# Mutating a nanobody against methyltransferase-like protein 9

The target is methyltransferase-like protein 9 from winged insects (Pterygota), possibly a single domain of it: MFVFSLDQFRRLLGVAEDWCGGALLDLGAGDGKTTEVMASLFSNVYVTEISGPMRWILAKRGFQLLDVETWTGAGIKFDVITCLNLLDRCDRPLSLLHELKASLSPGGRVVVALVLPFSPYVEIGRLDHRPTEWLPIQGSNFEEQASSAISVFEASGFFVERWSRVPYLCEGDLNQAFYWLDDAVFVLSASGGQRDVS

The starting binder is a nanobody, numbered sequentially along its chain: QVQLVESGGGLVQAGDSLRLSCAASGRSFSLYAMGWFRQAPGKERERVASINSNGRRTDYADSVKGRFTISRDNAKRTLYLQMNTLKPEDTAVYYCAAIQGRRIAYWGQGTQVTVSS

Here is the predicted structure of the unmutated complex.
């Protein structure tokens, strides 16, 4: 099970114990357990979730639901956007990365957790479960795939401030099977501006 | 693009030990989490044990905890299952599996383990 402690989350962001953010967006928040860990650091907490039962739970926990398809239209800028174990299930992950960058407040960060080895699978849509957009993540070991992911994020207009390997207890495809897998967790900021022109 | 081949199965008596091996071909072995699964006649395939790609985390089905040990040697591209104190209930075809992301990407062909009382 992928779980931040609050102290781990602060260390990922590189912030002091008394740091307070304005707005958090937690994409694909599920039942909100991870969201609750992060929430105490922010004045406003927004979530997206496609599952109706999970949306009901999130509302009961007091989080502000945004629509999965149209959340960018609310015009909200976020100090932190969390995208945890989502890019491998997203139909258009490159488009999503663009939207995340555009939705950051000045100095904002995106936190991405990505299960490696990368194996995209979209539940709803195409019969073969392939995404419409592909993240070109490659490599024959964990570190090579993490480095490849860094290149994808940089090409998408982010600077990767840091990354780490975090154990992840995953419920697998076989009924009730659990596997210890590994996430790469990346902290991204928007690239600081235009490249120098010659 | 990993091929997996199990070995080490056989016929043993209850209480005996066996060590299963799974040889992997291909240079990506250290990338994958791995698992041992088994299927007894008339039953669904079930997870026995799993190990993450660097070998630091393991998990076991309750029925084998304390008796079975999963391990891996990434330099030799080999996965192991040490099975101690075998019971007739452990009789099954044992499969090696490579896990990619959240799904089983590759299966071995299986090796038979038969434990007689």
């Amino acid at each position: 099970m992928f779980v931040f402690s609050l102290d781990q989350f602060r260390r990922l962001l590189g912030v002091a114990e008394d740091w307070c953010g304005g707005a958090l967006l937690d994409l694909g928040a599920g039942d909100g357990k991870t969201t609750e860990v992060m929430a105490s650091l922010f004045s406003n907490v927004y979530v997206t979730e496609i599952s109706g039962p999970m949306r009901w739970i999130l509302a009961k926990r007091g989080f502000q639901l945004l629509d999965v398809e149209t959340w960018t239209g609310a015009g909200i800028k976020f100090d932190v956007i969390t995208c945890l174990n989502l890019l491998d299930r997203c139909d258009r992950p490159l488009s999503l990365l663009h939207e995340l960058k555009a939705s950051l407040s000045p100095g904002g960060r995106v936190v991405v957790a990505l299960v490696l080895p990368f194996s995209p699978y979209v539940e709803i849509g195409r019969l073969d479960h392939r995404p419409t957009e592909w993240l070109p993540i490659q490599g024959s070991n964990f570190e090579e795939q993490a480095s490849s992911a860094i290149s994808v994020f940089e090409a998408s207009g982010f600077f990767v401030e840091r990354w780490s390997r975090v154990p992840y207890l995953c419920e697998g495809d076989l009924n009730q099977a659990f596997y210890w897998l590994d996430d790469a967790v990346f902290v991204l900021s928007a690239s600081g501006g235009q490249r120098d022109v010659s | 693009q990993v091929q997996l081949v199990e070995s080490g199965g056989g016929l043993v008596q209850a209480g005996d030990s066996l060590r299963l091996s799974c040889a992997a071909s291909g240079r990506s072995f250290s990338l994958y989490a791995m698992g041992w699964f088994r299927q007894a006649p008339g039953k669904e395939r079930e997870r026995v044990a799993s190990i993450n790609s660097n070998g630091r985390r393991t998990d076991y089905a309750d029925s084998v905890k304390g008796r079975f040990t999963i391990s891996r040697d990434n330099a030799k591209r080999t996965l192991y299952l040490q099975m101690n104190t075998l019971k007739p209930e452990d009789t099954a075809v044992y499969y090696c599996a490579a896990i990619q992301g959240r799904r089983i990407a590759y299966w071995g062909q299986g090796t038979q383990v038969t434990v007689s009382s």

The site centers on target strands carrying Arg165 through Glu171 and Phe178 through Asp182, with nearby loops contributing Arg89, Pro117 and Ser140. All structures and binding effects here are computed, and none has been measured. Each variant is built on, and compared with, the best design so far.

## Asparagine 54 to glycine

Changing asparagine 54 to glycine in the binder's CDR2 is predicted to be deleterious. Asn54 rests against the target's Arg165, and the variant cannot be placed with confidence. Glycine removes that side chain and may also loosen the loop.

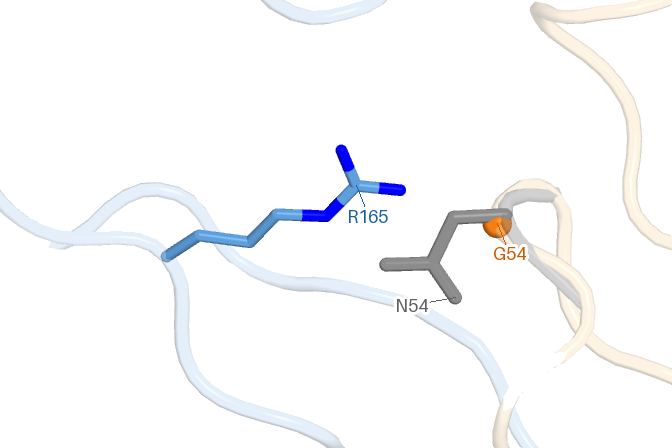
Asparagine 54 to glycine beside target Arg165, with the old side chain in gray, the new in orange and target residues in blue. In every panel, a dashed line is a polar contact in that particular model; the discussion ignores those that don't recur across predictions.

## Serine 50 to aspartate, glutamine 100 to glutamate

Serine 50 to aspartate in CDR2 and glutamine 100 to glutamate in CDR3 are together predicted to be deleterious. Ser50 lies against target Tyr179, and Gln100 against target Pro117 and Ser119. No reliable pose emerges. Burying negative charge beside uncharged partners may be costly, but either mutation could be responsible.

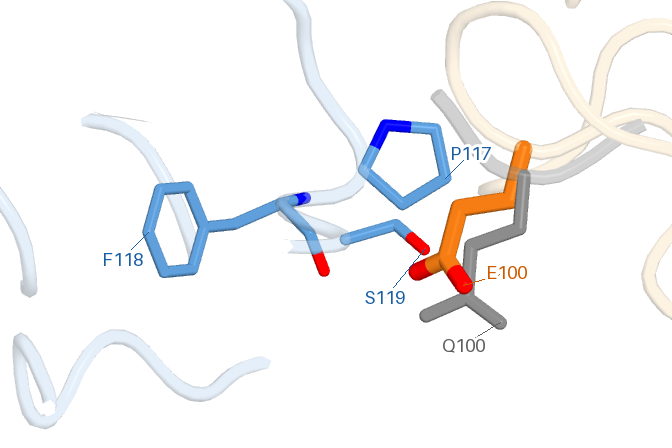
Glutamine 100 to glutamate near target Pro117, Phe118 and Ser119, with the variant laid onto the earlier design's pose.

## Alanine 33 to isoleucine, isoleucine 51 to tyrosine

The next variant combines alanine 33 to isoleucine in CDR1 with isoleucine 51 to tyrosine in CDR2, and the predicted effect is deleterious. Both original residues graze target Trp180, and Ala33 also brushes Leu181. The variant's placement is uncertain, perhaps because one or both larger side chains lack room.

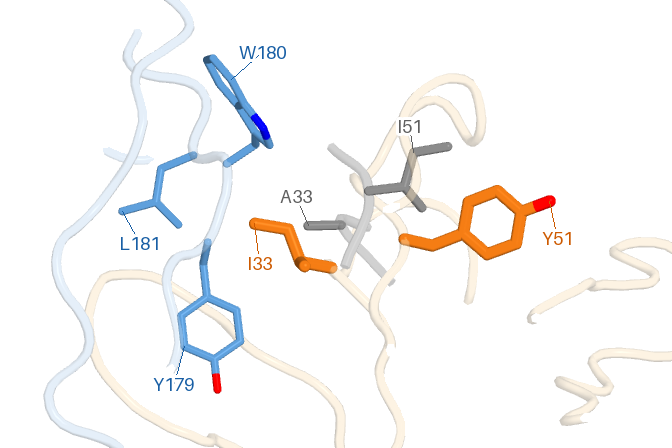
Alanine 33 to isoleucine and isoleucine 51 to tyrosine, with target Tyr179, Trp180 and Leu181.

## Leucine 31 to tyrosine

Leucine 31 to tyrosine, in CDR1, is predicted to be deleterious. The leucine nestles among the target's Pro117, Ser140, Asn141 and Gln145. With tyrosine there is no dependable binding pose, suggesting that a long, rigid ring fits this spot less well.

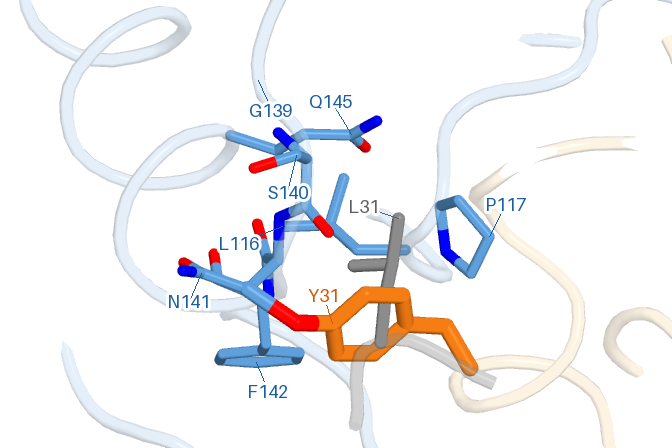
Leucine 31 to tyrosine among target Pro117, Ser140, Asn141 and Gln145.

## Leucine 31 to methionine, arginine 103 to phenylalanine

Pairing leucine 31 to methionine with arginine 103 to phenylalanine in CDR3 is also predicted to be deleterious. Arg103 leans on target Tyr121 and forms a salt bridge with Asp173, which phenylalanine cannot do. Methionine, meanwhile, lacks leucine's branched shape. The resulting pose is unreliable, and the two effects cannot be separated.

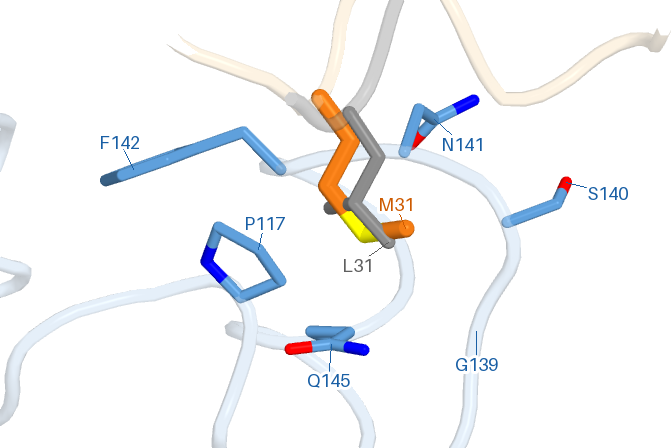
Leucine 31 to methionine near target Pro117, Ser140, Asn141 and Gln145.

## Serine 30 to lysine, isoleucine 104 to valine

For serine 30 to lysine in CDR1 plus isoleucine 104 to valine in CDR3, the prediction is deleterious. Ser30 only skims target Ser140 and Asn141, as Ile104 does Asp173 and Tyr179. These faint contacts do not explain why the variant finds no convincing pose.

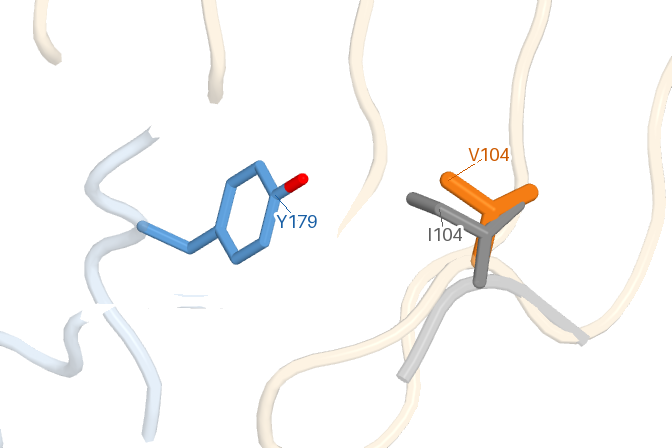
Isoleucine 104 to valine near target Tyr179, with the variant laid onto the earlier design's pose.

## Glycine 101 to aspartate

Mutating glycine 101 to aspartate in CDR3 is predicted to be deleterious. The glycine's backbone hydrogen bonds to that of target Pro117, while the variant has no trustworthy placement. A short, charged side chain may be hard to bury here, especially with the target's Asp88 nearby. The starting design remains the best so far.

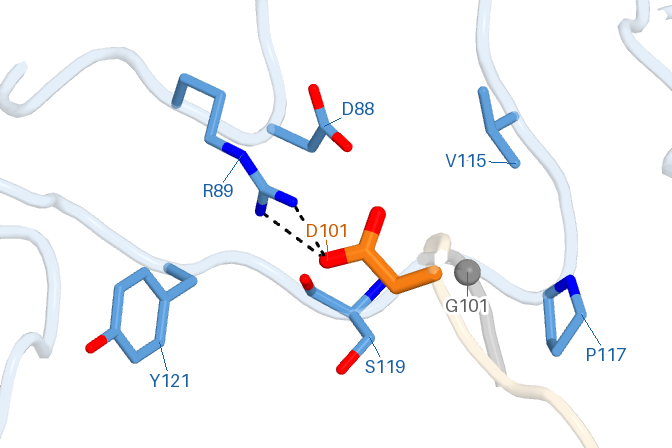
Glycine 101 to aspartate near target Asp88, Arg89, Val115 and Pro117.

## Aspartate 59 to methionine, arginine 102 to lysine

Aspartate 59 to methionine in CDR2 and arginine 102 to lysine in CDR3 are jointly predicted to be beneficial. Asp59 hardly reaches target Phe178 and Trp180, whereas methionine settles against Trp180, a natural partner for a nonpolar side chain.

Arg102 contacts target Asn85 and Cys170 and forms a salt bridge with Asp88, but also presses against the like-charged Arg89. Lys102 instead lies on target Gly172 and makes a backbone hydrogen bond with Asp173. Elsewhere, binder Ile99 leaves Leu181, and Gly101 loses its bond to Pro117. Better packing or less repulsion could explain the gain, so neither mutation gets sole credit. Both are carried forward.

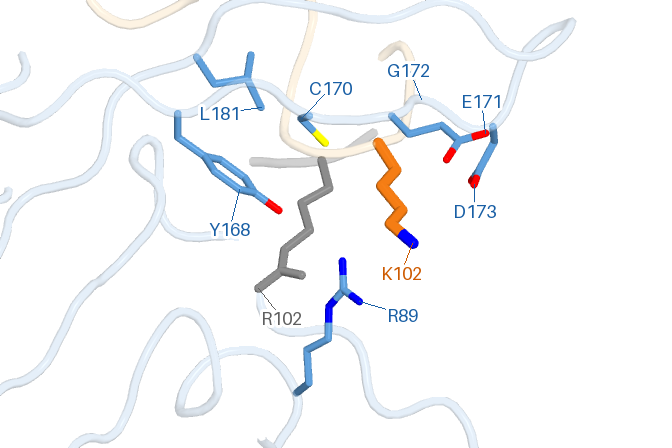
Arginine 102 to lysine, with target Arg89, Cys170, Gly172 and Asp173.

## Arginine 57 to tyrosine

In CDR2, arginine 57 to tyrosine is predicted to be deleterious. Both side chains lie across target Pro167 and Trp180, and binder Gln100 even gains a hydrogen bond to the backbone of target Phe118. The contacts do not account for the decline, and arginine stays.

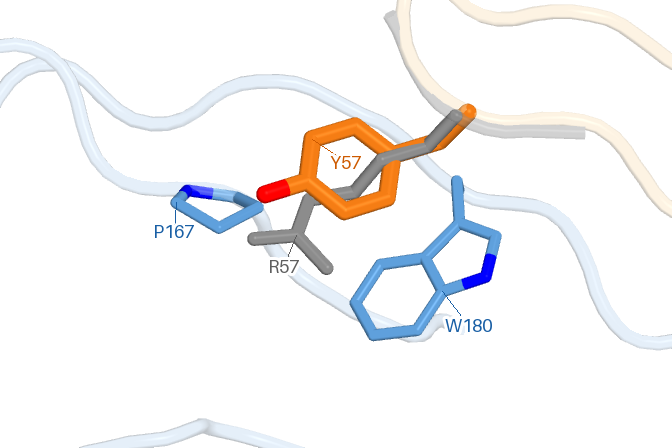
Arginine 57 to tyrosine against target Pro167 and Trp180.

## Arginine 103 to lysine

The predicted effect of arginine 103 to lysine is deleterious. By now Arg103 rests on target Tyr121 without its earlier salt bridge. Lysine keeps that contact, and binder Arg47 picks up one with Tyr179. Arginine's flat tip may suit the Tyr121 ring better, though the contacts alone do not show why lysine is set aside.

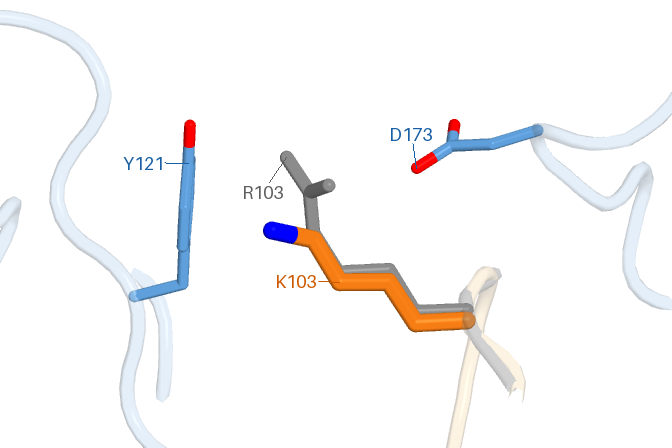
Arginine 103 to lysine near target Tyr121 and Asp173.

## Glycine 101 to tyrosine

Replacing glycine 101 with tyrosine is predicted to be beneficial. The glycine, already without its bond to Pro117, only brushes target Cys170, Tyr179 and Leu181. Tyrosine reaches in among Arg89, Val115, Tyr168, Cys170 and Leu181. A large, uncharged ring appears to fill this mostly hydrophobic pocket in a way that aspartate, tried earlier, could not.

Binder Gln100 gains a hydrogen bond to target Ser119, and the Lys102 backbone gains one to Tyr179. In exchange, binder Ser28, Phe37 and Gln100 lose their packing against Ser140, Tyr179 and Pro117, respectively. Tyr101 joins the best design so far.

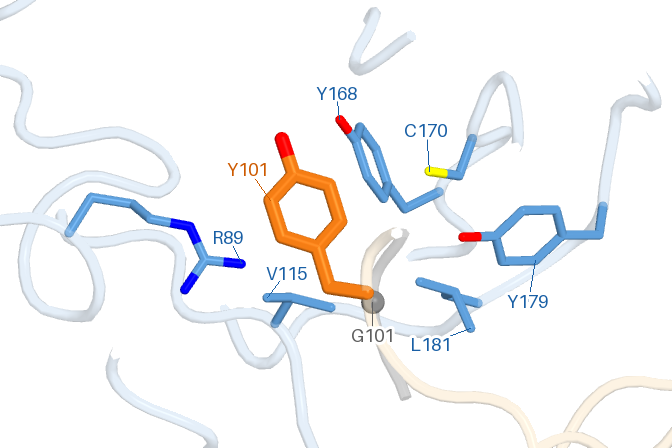
Glycine 101 to tyrosine among target Arg89, Val115, Tyr168, Cys170 and Leu181.

## Arginine 57 to tyrosine, with Tyr101 present

On this background, arginine 57 to tyrosine is predicted to be neutral. The ring again covers target Pro167 and Trp180, just as arginine does. Nothing in these contacts explains the difference from the earlier attempt, a reminder that a mutation's effect can depend on the surrounding design. Arg57 is retained.

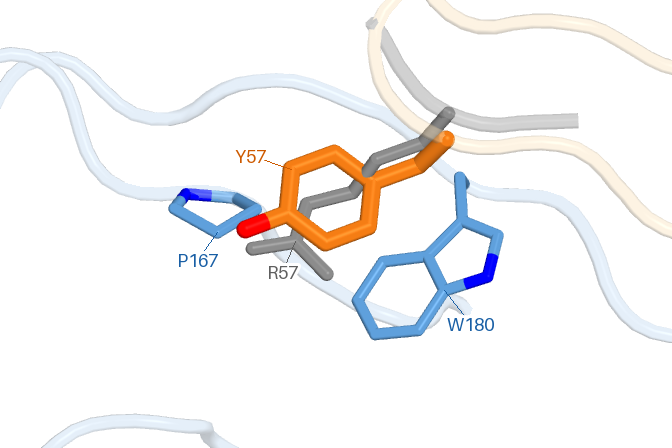
Arginine 57 to tyrosine in the Tyr101 design, beside target Pro167 and Trp180.

## Arginine 27 to lysine, serine 50 to alanine

Arginine 27 to lysine in CDR1, combined with serine 50 to alanine, is predicted to be strongly deleterious. Arg27 makes only glancing contact with target Ser140, as Ser50 now does with Phe178 and Tyr179. Yet the variant cannot be docked with any assurance. Such light contacts explain little, and the loss cannot be assigned to either mutation.

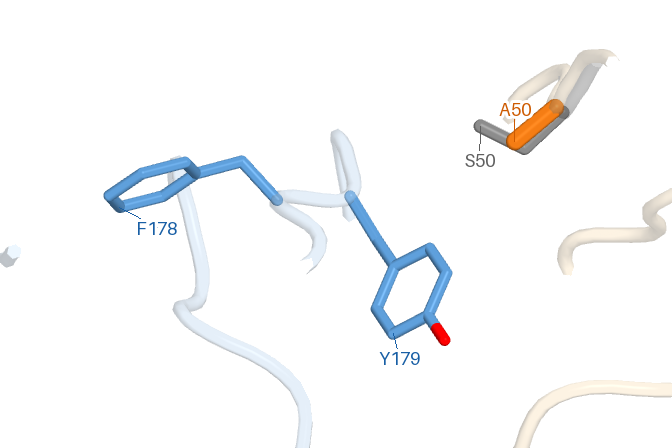
Serine 50 to alanine near target Phe178 and Tyr179.

## Isoleucine 99 to methionine

Isoleucine 99 to methionine, in CDR3, is predicted to be beneficial. Both residues sit against target Tyr179, but binder Tyr101 now adds a hydrogen bond to target Arg89. The flexible, unbranched methionine may let the loop settle into a better position. This mutation is kept.

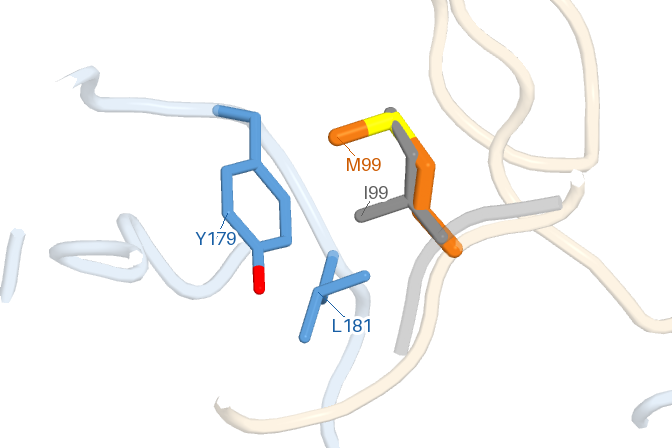
Isoleucine 99 to methionine beside target Tyr179 and Leu181.

## Arginine 57 to glycine

For arginine 57 to glycine, the prediction is strongly deleterious, and arginine stays. Glycine gives up the packing on target Pro167 and scarcely reaches Trp180. Since tyrosine preserves both contacts and costs less or nothing, covering this patch seems to matter more than carrying a charge.

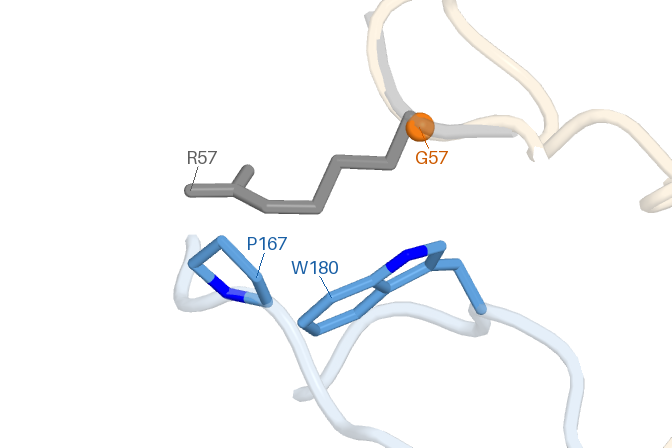
Arginine 57 to glycine near target Pro167 and Trp180.

## The final design

The best design overall carries aspartate 59 to methionine, isoleucine 99 to methionine, glycine 101 to tyrosine and arginine 102 to lysine. It is predicted to be a large improvement on the start, although confidence in its modelled interface is only moderate.

Its sequence is: QVQLVESGGGLVQAGDSLRLSCAASGRSFSLYAMGWFRQAPGKERERVASINSNGRRTMYADSVKGRFTISRDNAKRTLYLQMNTLKPEDTAVYYCAAMQYKRIAYWGQGTQVTVSS

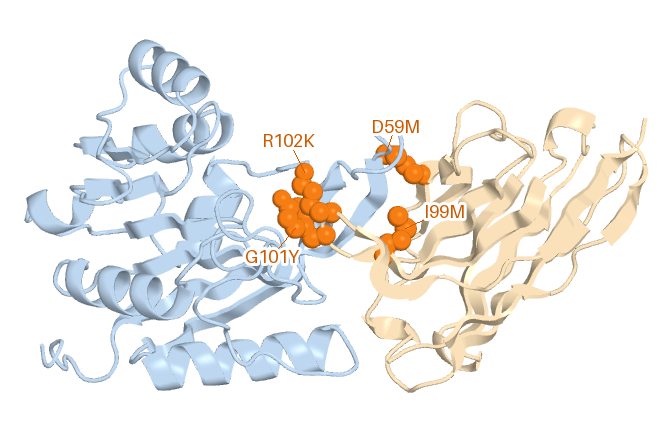
The whole final complex, with the target in pale blue, the binder in pale orange and the side chains that differ from the start as orange spheres.

## What this target wants from a binder

In CDR3, the predictions favor a large aromatic residue at position 101, filling the target's Val115, Tyr168 and Cys170 pocket and hydrogen bonding to Arg89. Beside it, they prefer methionine at 99 against target Tyr179, and arginine over lysine at 103. Gln100 adds hydrogen bonds to target Ser119 and Tyr179. Lysine at 102 and methionine at 59, which ends up against target Phe178, are supported only as a pair.

In CDR2, the predictions favor a large side chain at 57 over target Pro167 and Trp180, with arginine matching or beating tyrosine, and asparagine at 54 against Arg165. Binder Asn52 and Ser53 hydrogen bond to target Asp182 and Arg165, though neither was varied. In CDR1, leucine remains the favored fit at 31, against target Pro117, Asn141 and Gln145.

The predictions argue against glycine at 54 or 57, aspartate at 101 and tyrosine at 31. They also suggest caution with lightly contacting positions such as 27, 30, 33, 50, 51 and 104, which were changed only in pairs, each time with a predicted loss.